# Engineering a nanobody against a CoA-binding domain

The target was a bacterial CoA-binding domain-containing protein, possibly represented by just one of its domains. The site was largely helical, bordered by strand and loop residues.

Target sequence: MKEYTLVMGASENVQRYSNMAVRKLLNYNHKVKAFGNREGEINSVAITKDLIPYTDIDTITLYLNPTNQKPFYDYILGLNPRRVIFNPGTENRELQGKLKNAGIEYEEACTLVLLSINKY

Starting binder, a 126-residue nanobody: QVQLVESGGGLVQAGDSLRLSCAASGRTSSVDLMAWFRQAPGKEREFVAAIDWLFRMTYYADSVRGRFTISKDNAKNTVNLRMNSLKSEDTAIYYCAADSIDSEGPGNEPNGYHYWGQGTQVTVSS

This is the structural model for those sequences.
Amino acid sequence: MKEYTLVMGASENVQRYSNMAVRKLLNYNHKVKAFGNREGEINSVAITKDLIPYTDIDTITLYLNPTNQKPFYDYILGLNPRRVIFNPGTENRELQGKLKNAGIEYEEACTLVLLSINKY
Amino acid sequence: QVQLVESGGGLVQAGDSLRLSCAASGRTSSVDLMAWFRQAPGKEREFVAAIDWLFRMTYYADSVRGRFTISKDNAKNTVNLRMNSLKSEDTAIYYCAADSIDSEGPGNEPNGYHYWGQGTQVTVSS
């Protein structure tokens, strides 16, 4: 059963929205994995730099701009999540086209807001 | 520390439109998310629409998408909900809520907003 949220673009910097997203997801009782460009930890969730081939990702929430998404297209598609969330500033029509072709849902939304309004 | 006052409710017929308003006052500088929720008799309070002014995005429940429009009047600290093509299923008490996007958890409520209005009744007769 796919239950995890993968936060791509995670950071230990508490002022970054990706950091806030990891913390808020945990407080709303969601299971979280974190990927970023520097190894670290957020509330006992490890940030890995490795492209781990997880089999249990339900949702990928993106905190990477479109340019920084490009190296990860195949990885994102290969994880085969139910959905991908494009947070503000991460919208990417090229990746969205690939997701549509693969039958993967996507939406442009703020993960923090989705949690607040109970639409996550 | 923040007060929310709803207005614009009333009794209308199916197919009619209404405009709800929510005026925020007090220490509003920490508020960057406002939402409308509704509660019908015997049902749980449910999300209707939200707007944030940090990212300037709007959100809608599926049941109202395409019929309701949320907007913000920045000069007046007022959020409006224009409700078109009303149905009897839209009958409820409509509550305005306010919060910050970075609030960390729901507390004891499923929707852990910090500030709530008193509600305004919308009744849609068939």
């Amino acid at each position: 059963m796919k239950e995890y949220t993968l936060v791509m673009g995670a950071s230990e910097n508490v002022q970054r929205y990706s950091n806030m997203a990891v913390r808020k997801l945990l407080n709303y009782n969601h299971k979280v994995k974190a990927f970023g460009n520097r190894e670290g930890e957020i509330n006992s969730v490890a940030i890995t730099k490795d492209l781990i081939p997880y089999t249990d990702i339900d949702t990928i929430t993106l905190y990477l701009n479109p340019t920084n998404q490009k190296p990860f297209y195949d990885y994102i598609l290969g994880l085969n999540p139910r959905r991908v969330i494009f947070n503000p500033g991460t919208e990417n029509r090229e990746l969205q086209g690939k997701l549509k072709n693969a039958g993967i849902e996507y939406e442009e939304a703020c993960t923090l807001v989705l949690l607040s309004i109970n639409k996550y | 520390q923040v007060q929310l006052v709803e207005s614009g409710g009333g009794l209308v017929q199916a197919g009619d439109s209404l405009r709800l308003s929510c005026a925020a006052s007090g220490r509003t500088s920490s508020v960057d998310l406002m939402a409308w929720f509704r509660q019908a008799p015997g049902k749980e309070r449910e999300f209707v629409a939200a707007i944030d002014w940090l990212f300037r995005m709007t959100y809608y429940a599926d049941s109202v998408r395409g019929r309701f429009t949320i907007s913000k009047d920045n000069a007046k600290n007022t959020v409006n909900l224009r409700m078109n093509s009303l149905k009897s299923e839209d009958t409820a008490i409509y509550y305005c809520a306010a919060d910050s996007i970075d609030s960390e958890g729901p507390g004891n409520e499923p929707n852990g907003y910090h500030y709530w209005g008193q509600g305004t009744q919308v009744t849609v007769s068939s």

All structures and binding outcomes described here are computational predictions, and none came from an assay. Numbering runs sequentially along each chain and follows no antibody scheme.

In the starting model, the nanobody's CDR2 loop met target Tyr17, Pro88 and the stretch from Ala109 to Ile117. CDR3 shared that stretch and also reached the target helix bearing Arg23, Lys24, Asn27 and Tyr28. Each mutant was made from, and compared with, the best design so far, called the reference.

## E104L

Glu104 in CDR3 formed a salt bridge with target Arg23 and hydrogen-bonded to target Asn27. The predicted outcome of E104L was a large gain in binding, and this mutant became the reference.

Leu104 kept the backbone hydrogen bond to Asn27 and settled against target Met20, Arg23 and Lys24. Arginine and lysine carry their charges on long hydrocarbon stems, so covering these stems and the methionine was probably worth more than the salt bridge.

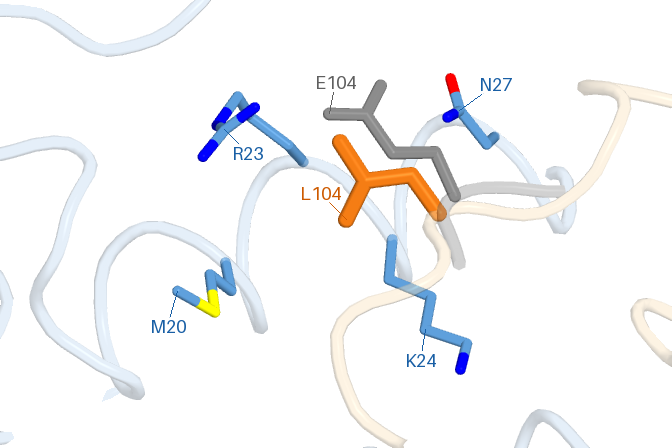
E104L, with the old side chain in gray, the new one in orange, and target Met20, Arg23, Lys24 and Asn27 in blue. These views use one predicted model apiece and draw its polar contacts as dashes; the text goes by what most predictions agree on, which may be fewer bonds.

## L54S + L104W

Leu54 in CDR2 touched target Tyr17, while Leu104 covered target Met20, Arg23 and Lys24. Replacing them with serine and tryptophan pushed predicted binding sharply downward, and the reference was kept.

The mutant could not be placed reliably on the target. Serine may have sacrificed a nonpolar contact, or tryptophan may have been too bulky.

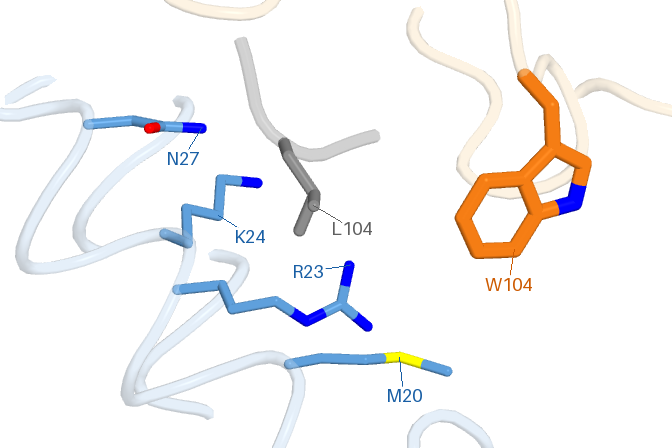
L104W, overlaid on the earlier design's pose, beside target Met20, Arg23, Lys24 and Asn27.

## F55P

Phe55 in CDR2 lay against target Tyr17, Pro88 and Cys110. F55P counted as a heavy loser for predicted binding and was discarded.

No dependable binding geometry emerged, but here a single mutation was responsible. Proline removes the aromatic ring and restricts the backbone, so lost packing and a distorted loop were both plausible causes.

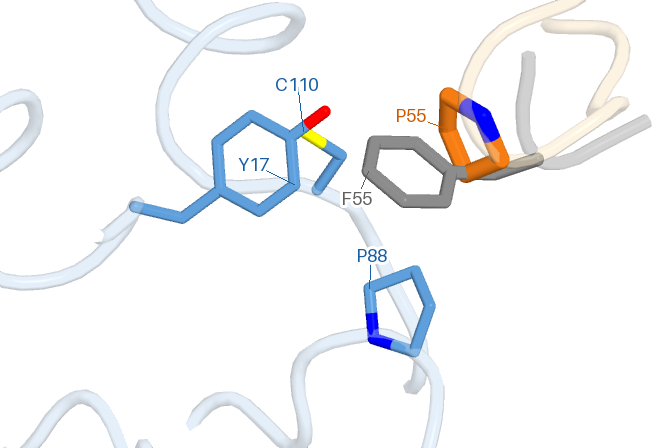
F55P beside target Tyr17, Pro88 and Cys110.

## F55R + S103P + L104F

This mutant changed Phe55, beside target Tyr17, and Leu104, beside target Met20, along with Ser103, whose backbone hydrogen-bonded to target Lys24. The sequence was predicted to bind far more loosely and was set aside.

Its position on the target was uncertain. Losing the ring at binder position 55 may have sufficed, although a rigid proline or larger phenylalanine in CDR3 could also have contributed.

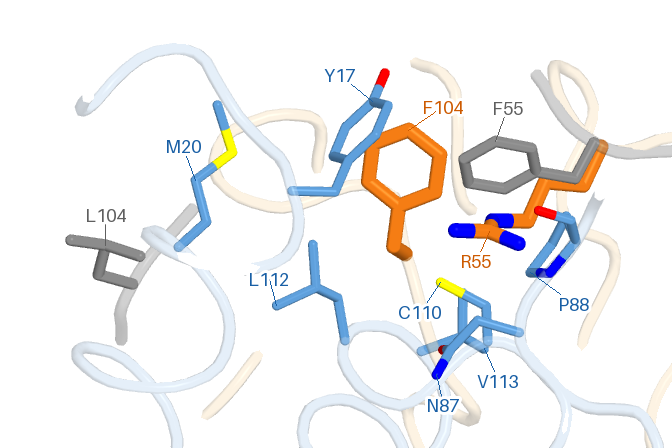
L104F and F55R, overlaid on the earlier design's pose, with target residues including Tyr17, Met20, Pro88 and Cys110.

## L33W + Y59L + G105F

Leu33 in CDR1 touched target Val113, and Gly105 in CDR3 grazed target Asn27 and Tyr28. Tyr59 in CDR2 covered target Ala109, Val113, Leu114 and Ile117 and hydrogen-bonded to the backbone of target Cys110. Engineered into the reference, the three mutations greatly loosened predicted binding, and none was kept.

The model left the new contacts unresolved. Leucine cannot make tyrosine's side-chain hydrogen bond, and either new aromatic residue might have crowded the interface.

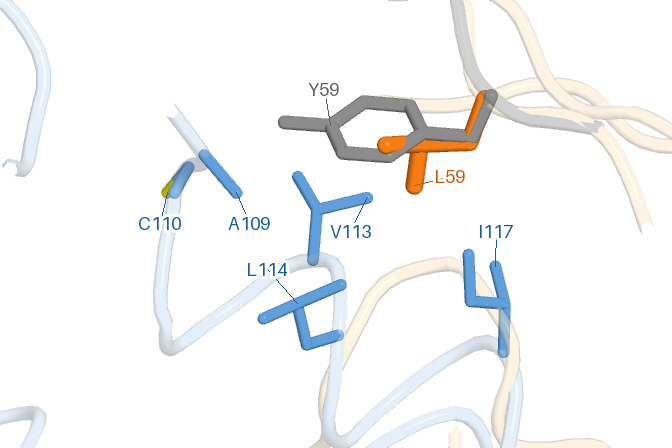
Y59L, overlaid on the earlier design's pose, beside target Ala109, Cys110, Val113, Leu114 and Ile117.

## I101E + L104Y + N108L

In CDR3, Ile101 rested against target Leu112 and Val113, with a backbone hydrogen bond to target Lys24. Leu104 occupied the patch around target Met20, and Asn108 brushed target Asn29. The computed outcome of mutating all three was a large loss of binding, so the reference stood.

No trustworthy complex was obtained. Placing charged glutamate against nonpolar side chains was a likely cost, though its effect was not isolated.

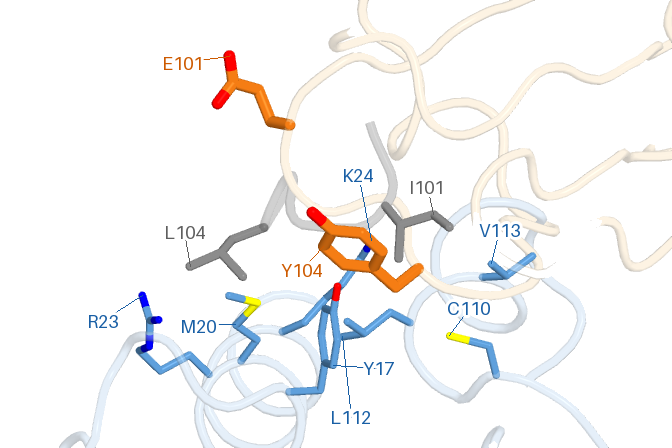
L104Y and I101E, overlaid on the earlier design's pose, with target residues including Met20, Lys24, Leu112 and Val113.

## F55H + M57S + S103Y

In CDR2, Phe55 met target Tyr17, Pro88 and Cys110, and Met57 met target Ala109. In CDR3, the Ser103 backbone bonded to target Lys24. Together, these mutations drove predicted binding steeply downward and were dropped.

The nanobody again lacked a reliable placement. Histidine and serine are smaller and more polar than the residues they replaced, which may have eroded CDR2's nonpolar face.

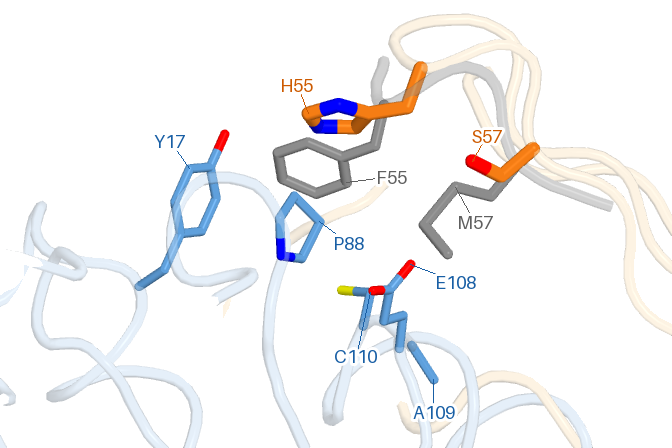
F55H and M57S, overlaid on the earlier design's pose, near target Tyr17, Pro88, Glu108, Ala109 and Cys110.

## N108D

Asn108 in CDR3 made only glancing contact with target Asn29. N108D proved a loser for predicted binding and was not retained.

Asp108 made no persistent contact with the target. The added negative charge may have mattered, but the contacts did not explain the loss.

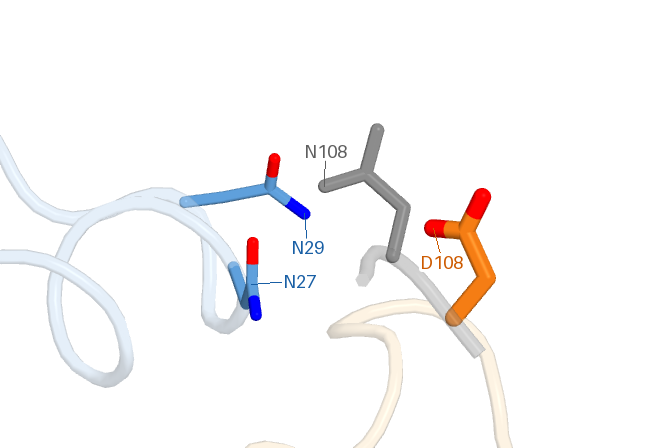
N108D near target Asn27 and Asn29.

## Y59G + I101L + S103R

Binder Tyr59 and Ile101 both leaned on the helix containing target Val113, while the Ser103 backbone bonded to target Lys24. The sequence containing these three mutations was predicted to bind much more weakly, leaving the reference unchanged.

Its contacts could not be assigned with confidence. Removing the whole tyrosine side chain was the likeliest cause, although the CDR3 mutations could not be excluded.

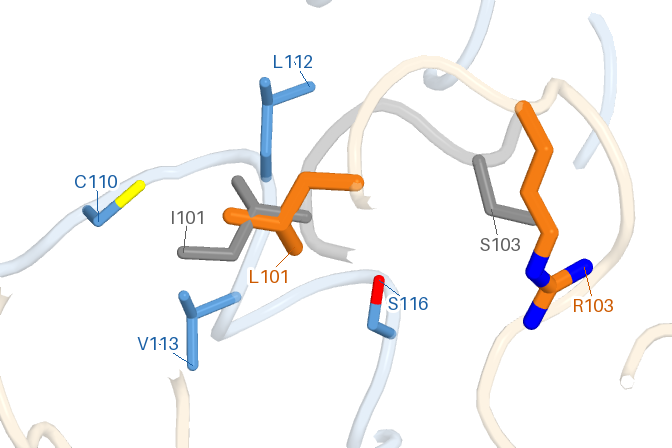
I101L and S103R with target Cys110, Leu112, Val113 and Ser116.

## P110G + Y113F

In CDR3, Pro110 had no lasting target contact, and Tyr113 lay against target Ser116 and Ile117. Built into the reference, P110G + Y113F tightened predicted binding, and both mutations were carried forward.

Phe113 kept the tyrosine's contacts, Gly110 skimmed target Asn118, and binder Gly112 gained a backbone-to-backbone hydrogen bond with target Ser116. Replacing proline may have let the loop settle closer, but neither mutation was tested alone.

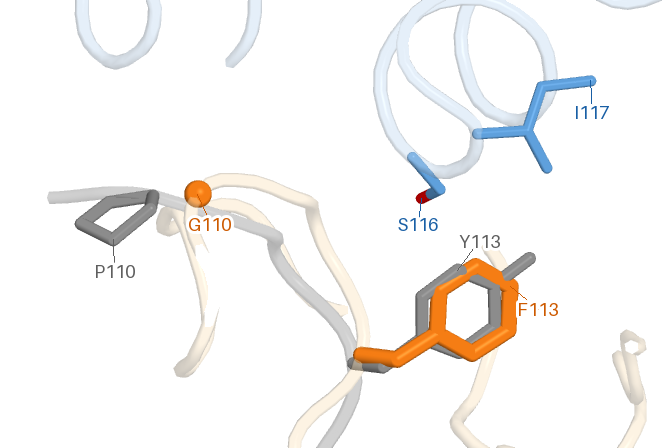
Y113F and P110G with target Ser116 and Ile117.

## Y59R

Binder Tyr59 still spanned target Ala109, Val113, Leu114 and Ile117 and bonded to the target's Cys110 backbone. The predicted outcome of Y59R was a loss of binding, so tyrosine stayed.

Arg59 formed a salt bridge with target Glu107 and still touched Leu114 and Ile117, while binder Arg65 no longer lay near the like charge of target Lys119. These apparent benefits seemingly failed to repay the lost hydrogen bond and the lost packing against Ala109 and Val113.

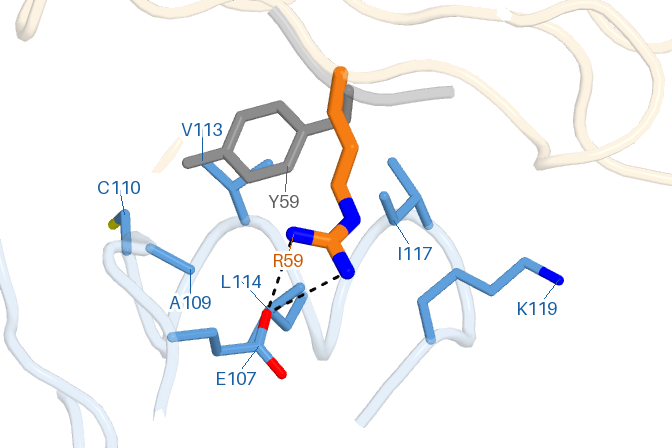
Y59R with target residues including Glu107, Cys110, Val113, Leu114 and Ile117.

## L104I + G105Y + N111T

In the reference's CDR3, Leu104 covered target Met20, Arg23 and Lys24, the Gly105 backbone bonded to target Tyr28, and Asn111 grazed target Tyr28 and Ser116. The three mutations pushed predicted binding upward, making this mutant the reference.

Ile104 preserved leucine's contacts, and Tyr105 traded the backbone bond for packing against target Asn27. Thr111 remained peripheral, while the binder's Gly110 backbone gained a hydrogen bond to target Asn118. The new contacts probably helped, though no single mutation could be credited.

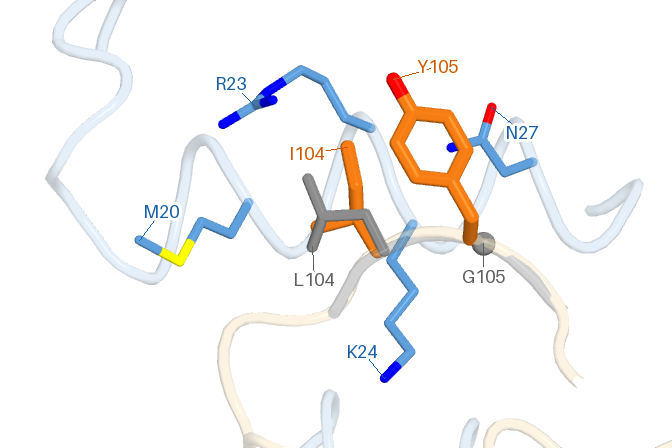
L104I and G105Y beside target Met20, Arg23, Lys24 and Asn27.

## I104D + G112E

Binder Ile104 occupied the patch around target Met20, and Gly112 bonded backbone to backbone with target Ser116. I104D + G112E was a loser for predicted binding by a wide margin and was discarded.

Asp104 formed a salt bridge with target Arg23 but gave up the packing and the backbone bond to target Asn27. Glu112 touched Ser116 without the hydrogen bond, and the binder also lost its Tyr105 packing and Gly110 bond. As with Glu104, a salt bridge seemed a poor substitute for nonpolar contact, although G112E may also have displaced the loop.

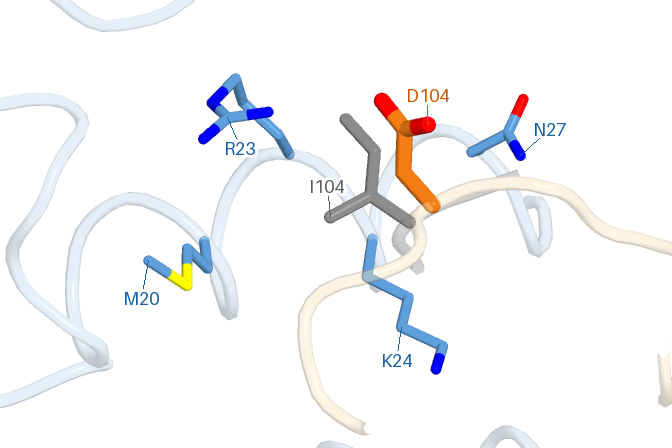
I104D beside target Met20, Arg23, Lys24 and Asn27.

## I104G + Y105R + G107S

Along one target helix, binder Ile104 met Met20, Arg23 and Lys24, binder Tyr105 met Asn27, and binder Gly107 brushed Tyr28. The sequence with all three replaced was predicted to bind far more loosely and was rejected.

Gly104 and Arg105 made only faint contacts, Ser107 made no stable ones, and binder Asp102 lost touch with target Met20. Removing the isoleucine and tyrosine side chains probably weakened CDR3's hold on this helix.

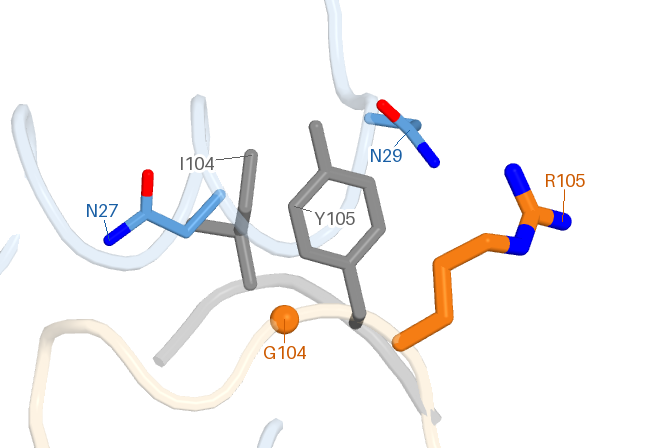
I104G and Y105R near target Asn27 and Asn29, with the old binder overlaid on the new pose.

## S103G + Y105P + P106N

The binder's Ser103 backbone bonded to target Lys24, Tyr105 touched target Asn27, and Pro106 touched target Asn27 and Tyr28. Introduced into the reference, these mutations loosened predicted binding and were not kept.

Gly103 retained the bond, the binder's Ile101 backbone gained one to Lys24, and Pro105 met Tyr28, but Asn106 disengaged. Binder Ile104 shifted its packing from target Met20 and Arg23 toward Asn27, and binder Asp102 also left Met20. Uncovering that methionine may have outweighed the gains.

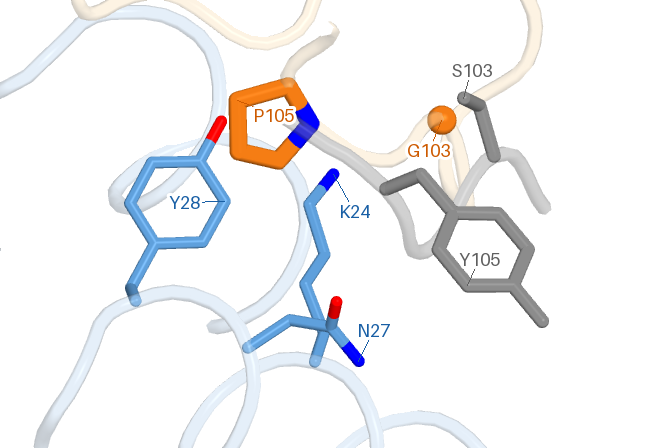
S103G and Y105P beside target Lys24, Asn27 and Tyr28.

## G107D

Gly107 in CDR3 only skimmed target Tyr28. The predicted outcome of G107D was no real change in binding, and the reference was retained.

Asp107 had no consistent target contact. Backbone hydrogen bonds appeared from binder Ile101 to target Lys24 and from binder Thr111 and Gly112 to target Tyr28, while binder Ile104 lost contact with target Met20. These shifts may have roughly cancelled.

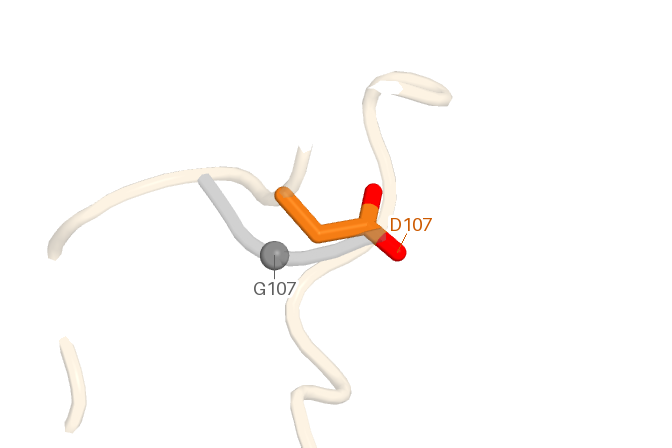
G107D, with no target residue close enough to be drawn.

## The final design and its interface

The best design carried E104I + G105Y + P110G + N111T + Y113F, all in CDR3. It was predicted to bind far better than the starting nanobody, with a confidently modelled interface.

Final sequence: QVQLVESGGGLVQAGDSLRLSCAASGRTSSVDLMAWFRQAPGKEREFVAAIDWLFRMTYYADSVRGRFTISKDNAKNTVNLRMNSLKSEDTAIYYCAADSIDSIYPGNEGTGFHYWGQGTQVTVSS

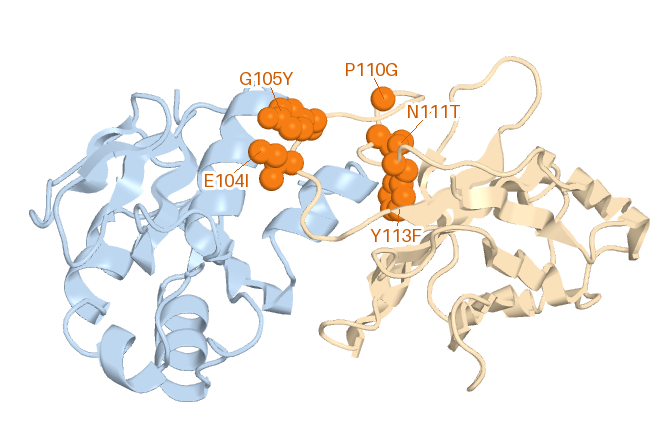
The final complex, with the target in pale blue, the nanobody in pale orange, and side chains that differ from the start as orange spheres.

The predictions favored keeping two aromatic residues in CDR2: Phe55 against target Tyr17, Pro88 and Cys110, and Tyr59 against the helix around target Val113. Single mutations supported both. Nonpolar binder Leu33, Leu54, Met57 and Ile101 also lined the interface, but were changed only in combinations.

In CDR3, the predictions favored a branched aliphatic side chain at position 104, covering target Met20 and the stems of target Arg23 and Lys24. The preferred loop also had packing rings at positions 105, 106 and 113, and glycines at 110 and 112 whose backbones bonded to target Asn118 and Ser116.

The changes to avoid, on these predictions, were trading packing for salt bridges, stripping CDR2 of its nonpolar side chains, and placing aspartate at binder position 108. Glycine and aromatic residues at binder position 104 remained suspect, since they fared poorly but always accompanied other mutations.